Biochemist: What surface does this minibinder cover on its target, the (S)-ureidoglycine aminohydrolase cupin domain-containing protein from Clonostachys?

Target: MPIEYKQGGFANQSAELPQVAPNVRAFMKDSLSSRSKVPLTAGYFRLEKDKKQSIVYEFDEVKCFIEGECTISDEVGTKVTVHAGDIVLFNNGTTATFQCESDSSALAFYCVQRSRM

Starting binder: MKYFRILAILQFPPDASEAEIYAALKRFSREVFAGGMLMILSDEGPNRFYAAIYAALPSREELDRKLDELEDAAERNGIEIEFESVEERD

Co-folded model of the target and the binder:
Amino acid sequence: MPIEYKQGGFANQSAELPQVAPNVRAFMKDSLSSRSKVPLTAGYFRLEKDKKQSIVYEFDEVKCFIEGECTISDEVGTKVTVHAGDIVLFNNGTTATFQCESDSSALAFYCVQRSRM
Amino acid sequence: MKYFRILAILQFPPDASEAEIYAALKRFSREVFAGGMLMILSDEGPNRFYAAIYAALPSREELDRKLDELEDAAERNGIEIEFESVEERD
Repeated sequence: MPIEYKQGGFANQSAELPQVAPNVRAFMKDSLSSRSKVPLTAGYFRLEKDKKQSIVYEFDEVKCFIEGECTISDEVGTKVTVHAGDIVLFNNGTTATFQCESDSSALAFYCVQRSRM
Repeated sequence: MKYFRILAILQFPPDASEAEIYAALKRFSREVFAGGMLMILSDEGPNRFYAAIYAALPSREELDRKLDELEDAAERNGIEIEFESVEERD
């Protein structure tokens, strides 16, 4: 009965998360992915103080925030501030904009309905 | 399977509204990604954005085809795309 295990959790993984681009304080990596036709992919996303960044979602994703806080908005004007323990669902077709403000950084676990990339 | 991060500049028409930009981004993303990921990293000027595109390809040999697909899809949606770099990830 196959389970797949990733040792280290967010503590070790957050230190090794690759930066999304030079001079951009966002970090993420897909860690585990199921092998079904419509797979689940899990990973971690860290956002530090920087300008706004957006993700164009072509899949459903849930983020659970583990540490810190950030502001999230969508293309229709919804705006929320999320904290540790909060869960956000990003529906397929959403453009979500993220910003980490002063004195905070945010770390989230995500599970998303797409293949690893 | 090989994993790539493609960094690019996306330029939209100077007279495009925010709503038109969102619509074009959605169409572009849907045309070239079966579950792919597009991230807008920063505002670089009027209707101009620095972006990251994440892709998984069977091999590095497929990369040139993927870049051509991205360029063609961008053109169909009124987006000028300028590739800045491609990095193969672990």

Structural biologist: It covers an exposed strand edge and the neighboring loops. The binder's second strand pairs with target Ser54 and Val56, beside a hydrophobic patch that includes target Val20, Met28 and Met117. Its first helix lies near target Glu58, Glu75 and Thr95. All structures and effects here are model predictions, untested by experiment.

Biochemist: What do Gly35→Phe and Leu38→Thr do in the binder?

Structural biologist: Gly35, in a loop, grazes target Met117; Leu38 packs against target Val56 and pairs with its backbone. The variant is predicted to be neutral, so the starting design stays. Phe35 finds no steady contact, while Thr38 trades Val56 for target Phe59 and Met117, perhaps an even exchange.

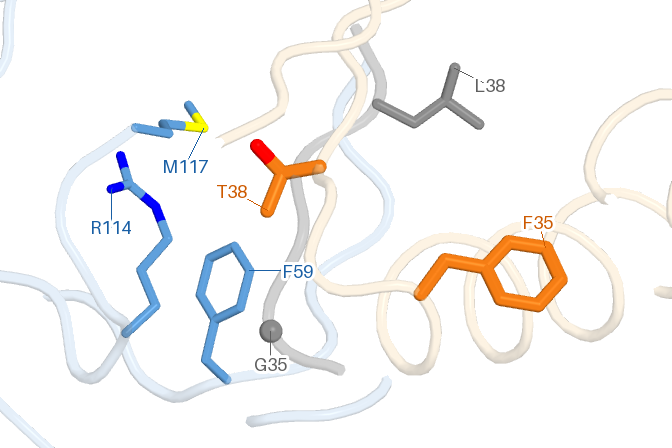
Leu38→Thr and Gly35→Phe near target Phe59, Arg114 and Met117, with the old binder overlaid on the new pose, old side chains gray, new ones orange and target residues blue. In every panel, a dashed line is a polar contact in that particular model; the discussion ignores those that don't recur across predictions.

Biochemist: And Leu25→Ala, Arg30→Tyr, Ser42→Gly and Tyr54→Asn?

Structural biologist: On the helix, Leu25 brushes target Val56 and Arg30 forms a salt bridge with target Glu58. On the strands, Ser42 touches target Lys51, and Tyr54 target Met28 and Met117. This is a far poorer predicted binder. Tyr30 gains hydrogen bonds, but the salt bridge and the Val56, Lys51 and Met28 contacts of these residues go. Lost packing may outweigh the new bonds.

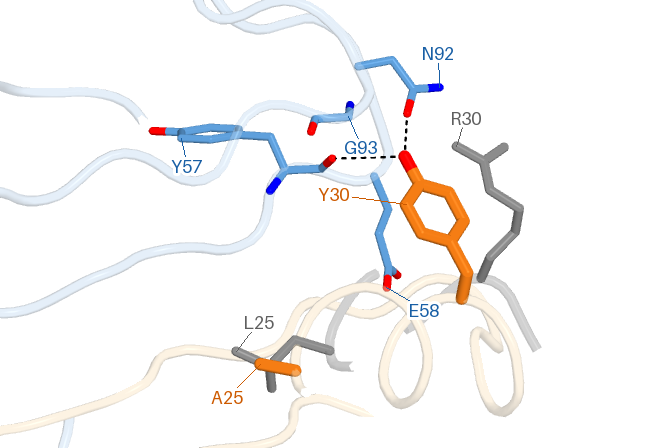
Arg30→Tyr and Leu25→Ala with target Tyr57, Glu58, Asn92 and Gly93.

Biochemist: What about Met39→Arg with Leu41→Phe, on the pairing strand?

Structural biologist: Met39 rests on target Val20, Gln53 and Ile55, and Leu41 on target Val24. The pair is computed to be unfavorable. Arg39 hydrogen-bonds to Gln53 and Phe41 touches more of the target, but a charge beside Val20 and Ile55 may be costly.

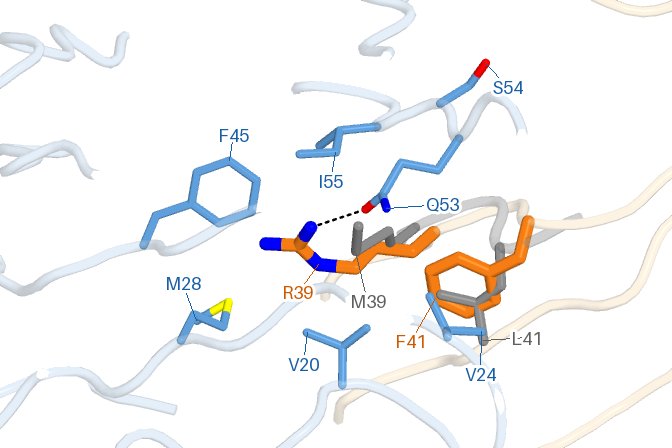
Met39→Arg and Leu41→Phe with target Val20, Val24, Gln53 and Ile55.

Biochemist: How do Ser29→Pro and Phe33→Ala fare?

Structural biologist: Ser29, on the helix, lies against target Glu58; the loop residue Phe33 has no steady contact. The calculation favors this variant, which becomes the best design so far. Pro29 only skims target Val56 and Glu58, and Ala33 stays clear. Binder Arg30 loses its salt bridge but hydrogen-bonds to target Asn92. The contacts don't readily explain the gain.

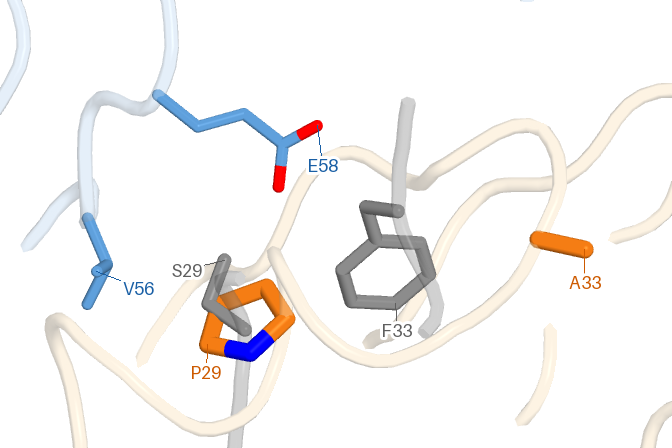
Ser29→Pro and Phe33→Ala with target Val56 and Glu58.

Biochemist: On that background, what about Arg30→Ala, Met37→Ile, Met39→Arg and Leu41→His?

Structural biologist: Arg30 bonds to target Asn92. Along the pairing strand, Met37 covers target Met28 and Phe59, Met39 target Val20 and Ile55, and Leu41 target Ala21 and Val24. The set is predicted to be strongly deleterious. No reliable placement emerges, so new contacts can't be described. Making that hydrophobic face more polar is a plausible cause.

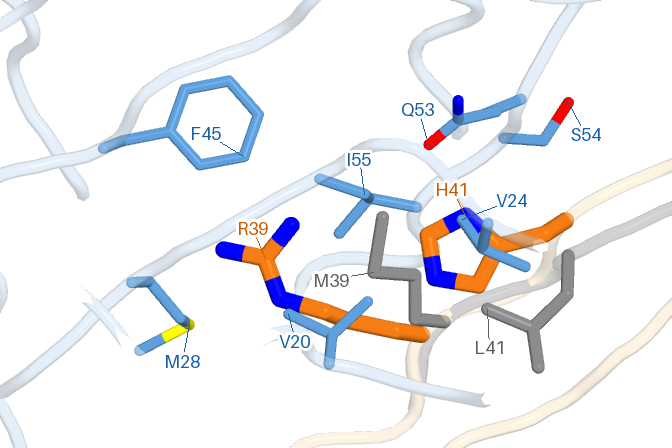
Met39→Arg and Leu41→His with target Val20, Val24, Gln53 and Ile55.

Biochemist: And Leu7→Ile with Tyr22→Gln?

Structural biologist: Leu7, on the first strand, lightly touches target Ala21 and Pro22; Tyr22, on the helix, packs against target Glu75 and Thr95. The outcome is predicted to be neutral, and neither change is kept. The binder shifts, with Ile7 settling onto Ala21 and Pro22 and Gln22 disengaging, so gain and loss may cancel.

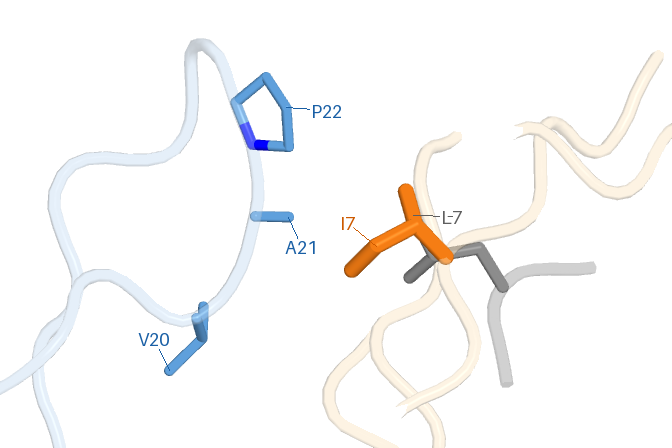
Leu7→Ile with target Val20, Ala21 and Pro22.

Biochemist: What happens with Lys2→Arg and Tyr54→Phe?

Structural biologist: Lys2 has no lasting target contact. Tyr54 packs against target Met28 and hydrogen-bonds to the backbone of target Val20. The variant is a better predicted binder and is now the best design so far. Arg2 remains uninvolved, while Phe54 packs against both Val20 and Met28. A nonpolar ring may suit this patch, though neither change appears alone.

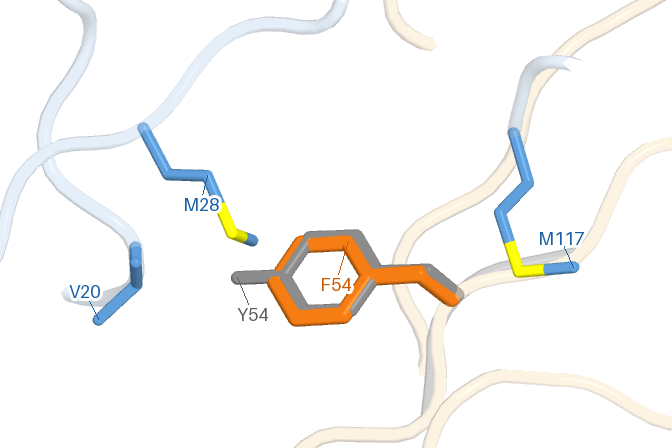
Tyr54→Phe with target Val20, Met28 and Met117.

Biochemist: And Tyr3→Arg with Arg30→Ser?

Structural biologist: Tyr3, on the first strand, leans on target Arg116 and Met117; Arg30 touches target Glu58 and bonds to Asn92. The calculation is indifferent, and the pair is dropped. Arg3 keeps Met117 but approaches the like-charged Arg116, and Ser30 hardly reaches Glu58. Binder Met37 gains contact with Met117, which might compensate.

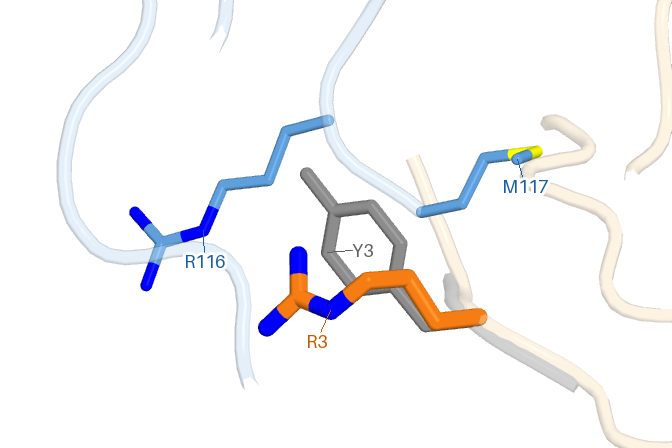
Tyr3→Arg with target Arg116 and Met117.

Biochemist: What about Leu41→Ile and Phe54→Tyr?

Structural biologist: Leu41 sits on target Val24, and Phe54 on target Val20 and Met28. Together the changes are disfavored by the calculation. The binder moves: Ile41 pairs with the backbone of target Ser54, Tyr54 only skims its patch, and the helix loses target Glu75, Gly93 and Thr95. That lost packing may be the cost.

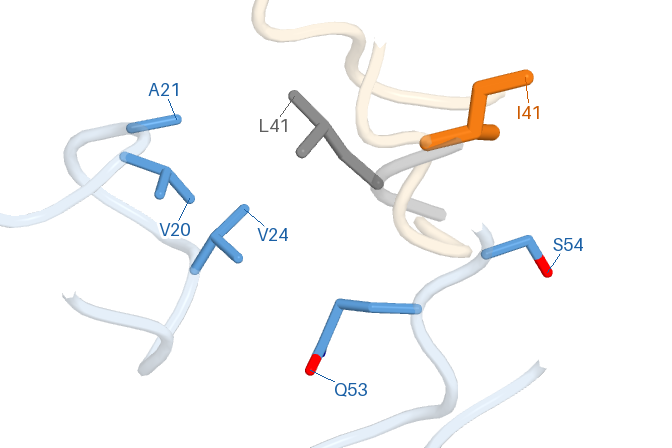
Leu41→Ile with target Val20, Val24, Gln53 and Ser54.

Biochemist: How about Tyr3→Trp, Arg5→Met, Tyr22→Arg and Met39→Val?

Structural biologist: Tyr3 contacts target Arg116 and Met117, Arg5 bonds to the backbone of target Val20, Tyr22 covers target Glu75 and Thr95, and Met39 meets target Val20, Gln53 and Ile55. This combination is computed to be unfavorable. Trp3 reaches target Arg114 and Ser115, but Met5 loses the hydrogen bond and Arg22 disengages. Val39 now pairs with target Val56, suggesting that the strand has slipped.

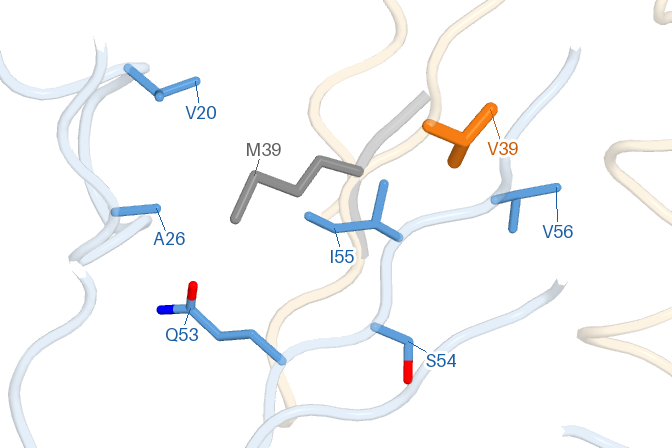
Met39→Val with target Val20, Gln53, Ile55 and Val56.

Biochemist: What do Tyr3→Ala and Lys26→Ile give?

Structural biologist: Tyr3 lies on target Arg116 and Met117, and Lys26, on the helix, on target Gly93. The result is a poorer predicted binder. Ala3 scarcely touches Met117, Ile26 makes no stable contact, and the binder shifts, taking Tyr22 off target Glu75 and Thr95. The helix may have lost its hold.

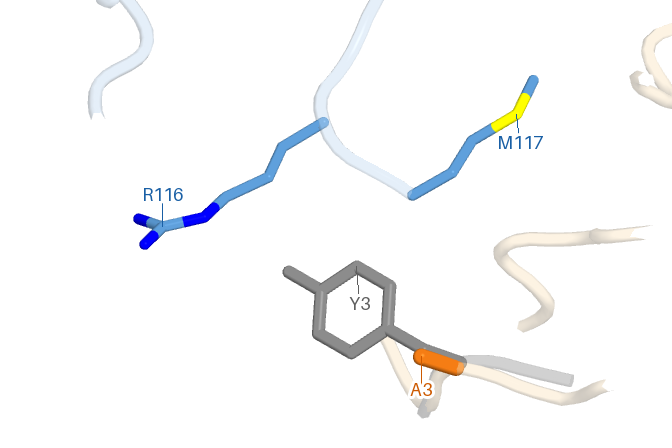
Tyr3→Ala with target Arg116 and Met117.

Biochemist: And Tyr3→Ala paired with Leu25→Ala?

Structural biologist: Tyr3 starts with those same partners, and Leu25 brushes target Val56. This pair is predicted to be neutral and isn't carried forward. Ala3 packs against Met117, and Ala25 still brushes Val56. The ring at position 3 seems dispensable, which casts suspicion on Lys26→Ile in the previous variant.

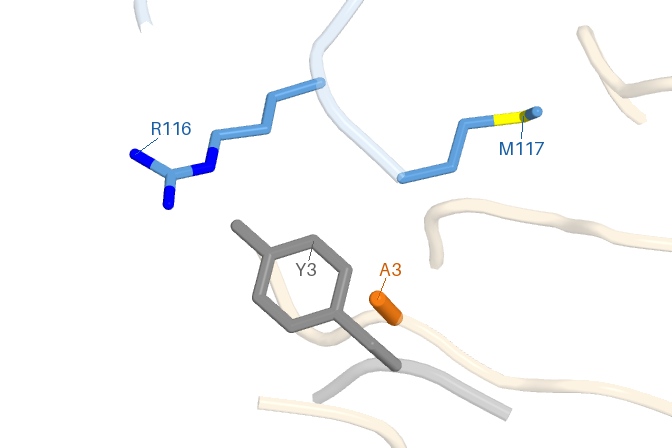
Tyr3→Ala beside target Arg116 and Met117.

Biochemist: What about Arg30→Leu with Leu38→Lys?

Structural biologist: Arg30 engages target Glu58 and Asn92, and Leu38 pairs with and packs against target Val56. The changes are predicted to be deleterious. In a shifted pose, Leu30 meets Val56, while Lys38 leaves it for target Met28 and nears target Arg114. Repulsion may contribute, since uncharged threonine at 38 is tolerated in another pairing.

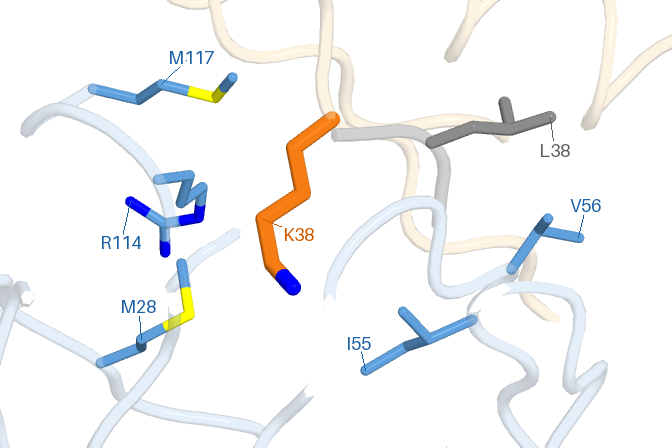
Leu38→Lys with target Met28, Val56, Arg114 and Met117.

Biochemist: And Arg30→Glu with Phe54→Tyr?

Structural biologist: Arg30 again starts on target Glu58 and Asn92, and Phe54 on target Val20 and Met28. The calculation disfavors the variant. Glu30 makes only glancing contacts; Tyr54 regains its bond to Val20 but leaves Met28. An acid near Glu58 may hurt, and both returns to tyrosine are consistent with a preference for phenylalanine.

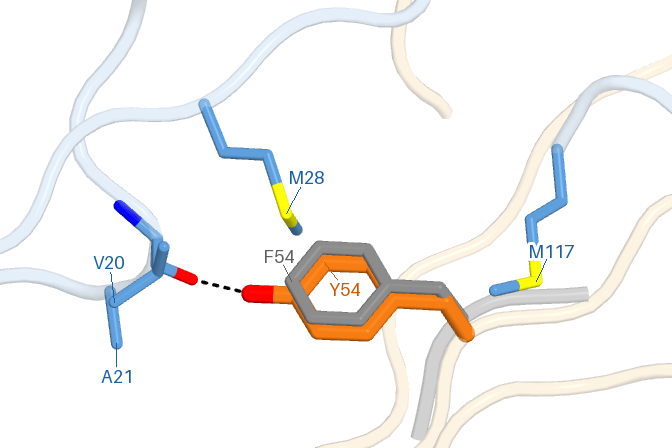
Phe54→Tyr with target Val20, Met28 and Met117.

Biochemist: What of Val32→Ala, Asp43→Glu, Ala55→Leu and Asp68→Gly?

Structural biologist: Ala55, on the third strand, grazes target Met117. Val32 and Asp68, on the helices, and Asp43, on the pairing strand, lack steady target contacts. The set is computed to be favorable and becomes the best design so far. The new residues engage the target no more than the old, though binder Met37 gains target Ile55. Any benefit is probably indirect.

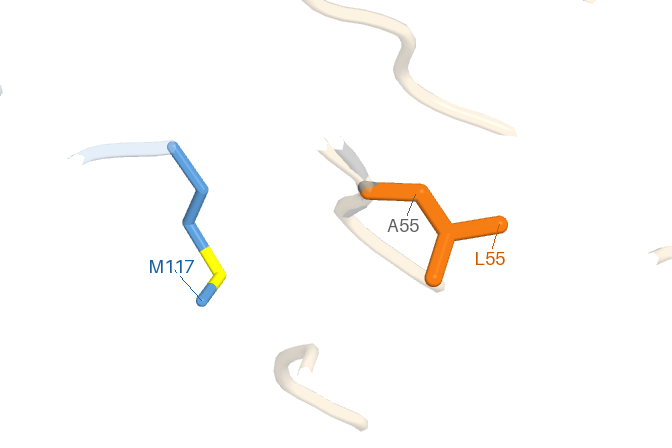
Ala55→Leu with target Met117.

Biochemist: And Tyr3→Arg, Tyr22→Glu, Arg30→Lys and Arg89→Leu?

Structural biologist: Tyr3 touches target Arg116 and Met117, Tyr22 target Glu75 and Thr95, and Arg30 target Glu58 and Asn92; Arg89 has no steady partner. This is a poorer predicted binder. Glu22 hydrogen-bonds to Thr95 but sits near Glu75, and Arg3 near Arg116. Lys30 retains only light contact, and Leu89 stays free. Like charges may outweigh a new salt bridge from binder Lys26 to Glu75.

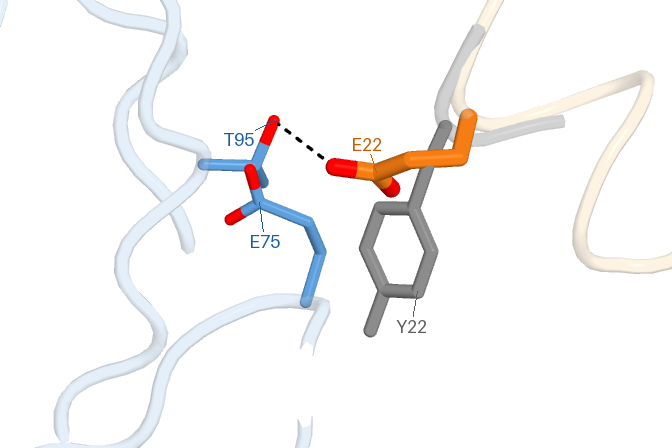
Tyr22→Glu with target Glu75 and Thr95.

Biochemist: Which design comes out best overall?

Structural biologist: The one carrying Lys2→Arg, Ser29→Pro, Val32→Ala, Phe33→Ala, Asp43→Glu, Tyr54→Phe, Ala55→Leu and Asp68→Gly. It is a far better predicted binder than the start, with a confidently modelled interface.

Final binder: MRYFRILAILQFPPDASEAEIYAALKRFPREAAAGGMLMILSEEGPNRFYAAIFLALPSREELDRKLGELEDAAERNGIEIEFESVEERD

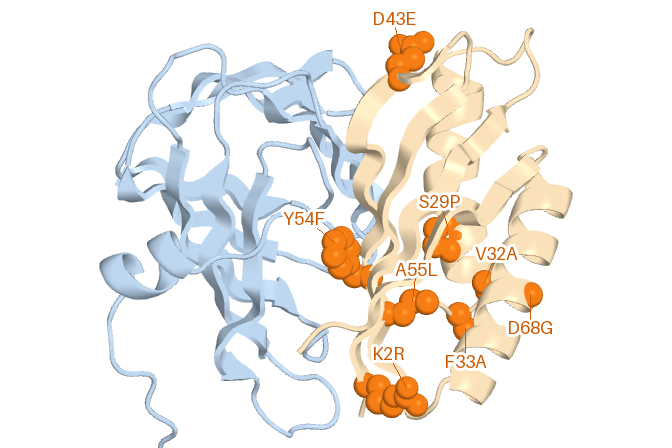
The final complex, with the target pale blue, the binder pale orange and side chains that differ from the start as orange spheres.

Biochemist: So what does this target want from a binder?

Structural biologist: The predictions favor backbone pairing of binder Leu38 and Ile40 with target Val56 and Ser54, flanked by nonpolar side chains: Met37 on target Met28 and Ile55, Met39 on target Val20 and Ile55, Leu41 on target Val24, and Phe54 on target Val20, Met28 and Met117.

Around that core, they favor keeping binder Arg5 by the Val20 backbone, Lys26 by target Gly93 and Arg30 by target Glu58 and Asn92, although serine at 30 is tolerated in one pairing. Binder Tyr3 and Tyr22 add packing but can be replaced in some combinations.

They lean against positive charges at binder positions 38 and 39, acids facing target Glu58 or Glu75, and trading hydrophobic packing for extra hydrogen bonds. Because every variant combines changes, these single-position preferences remain inferences.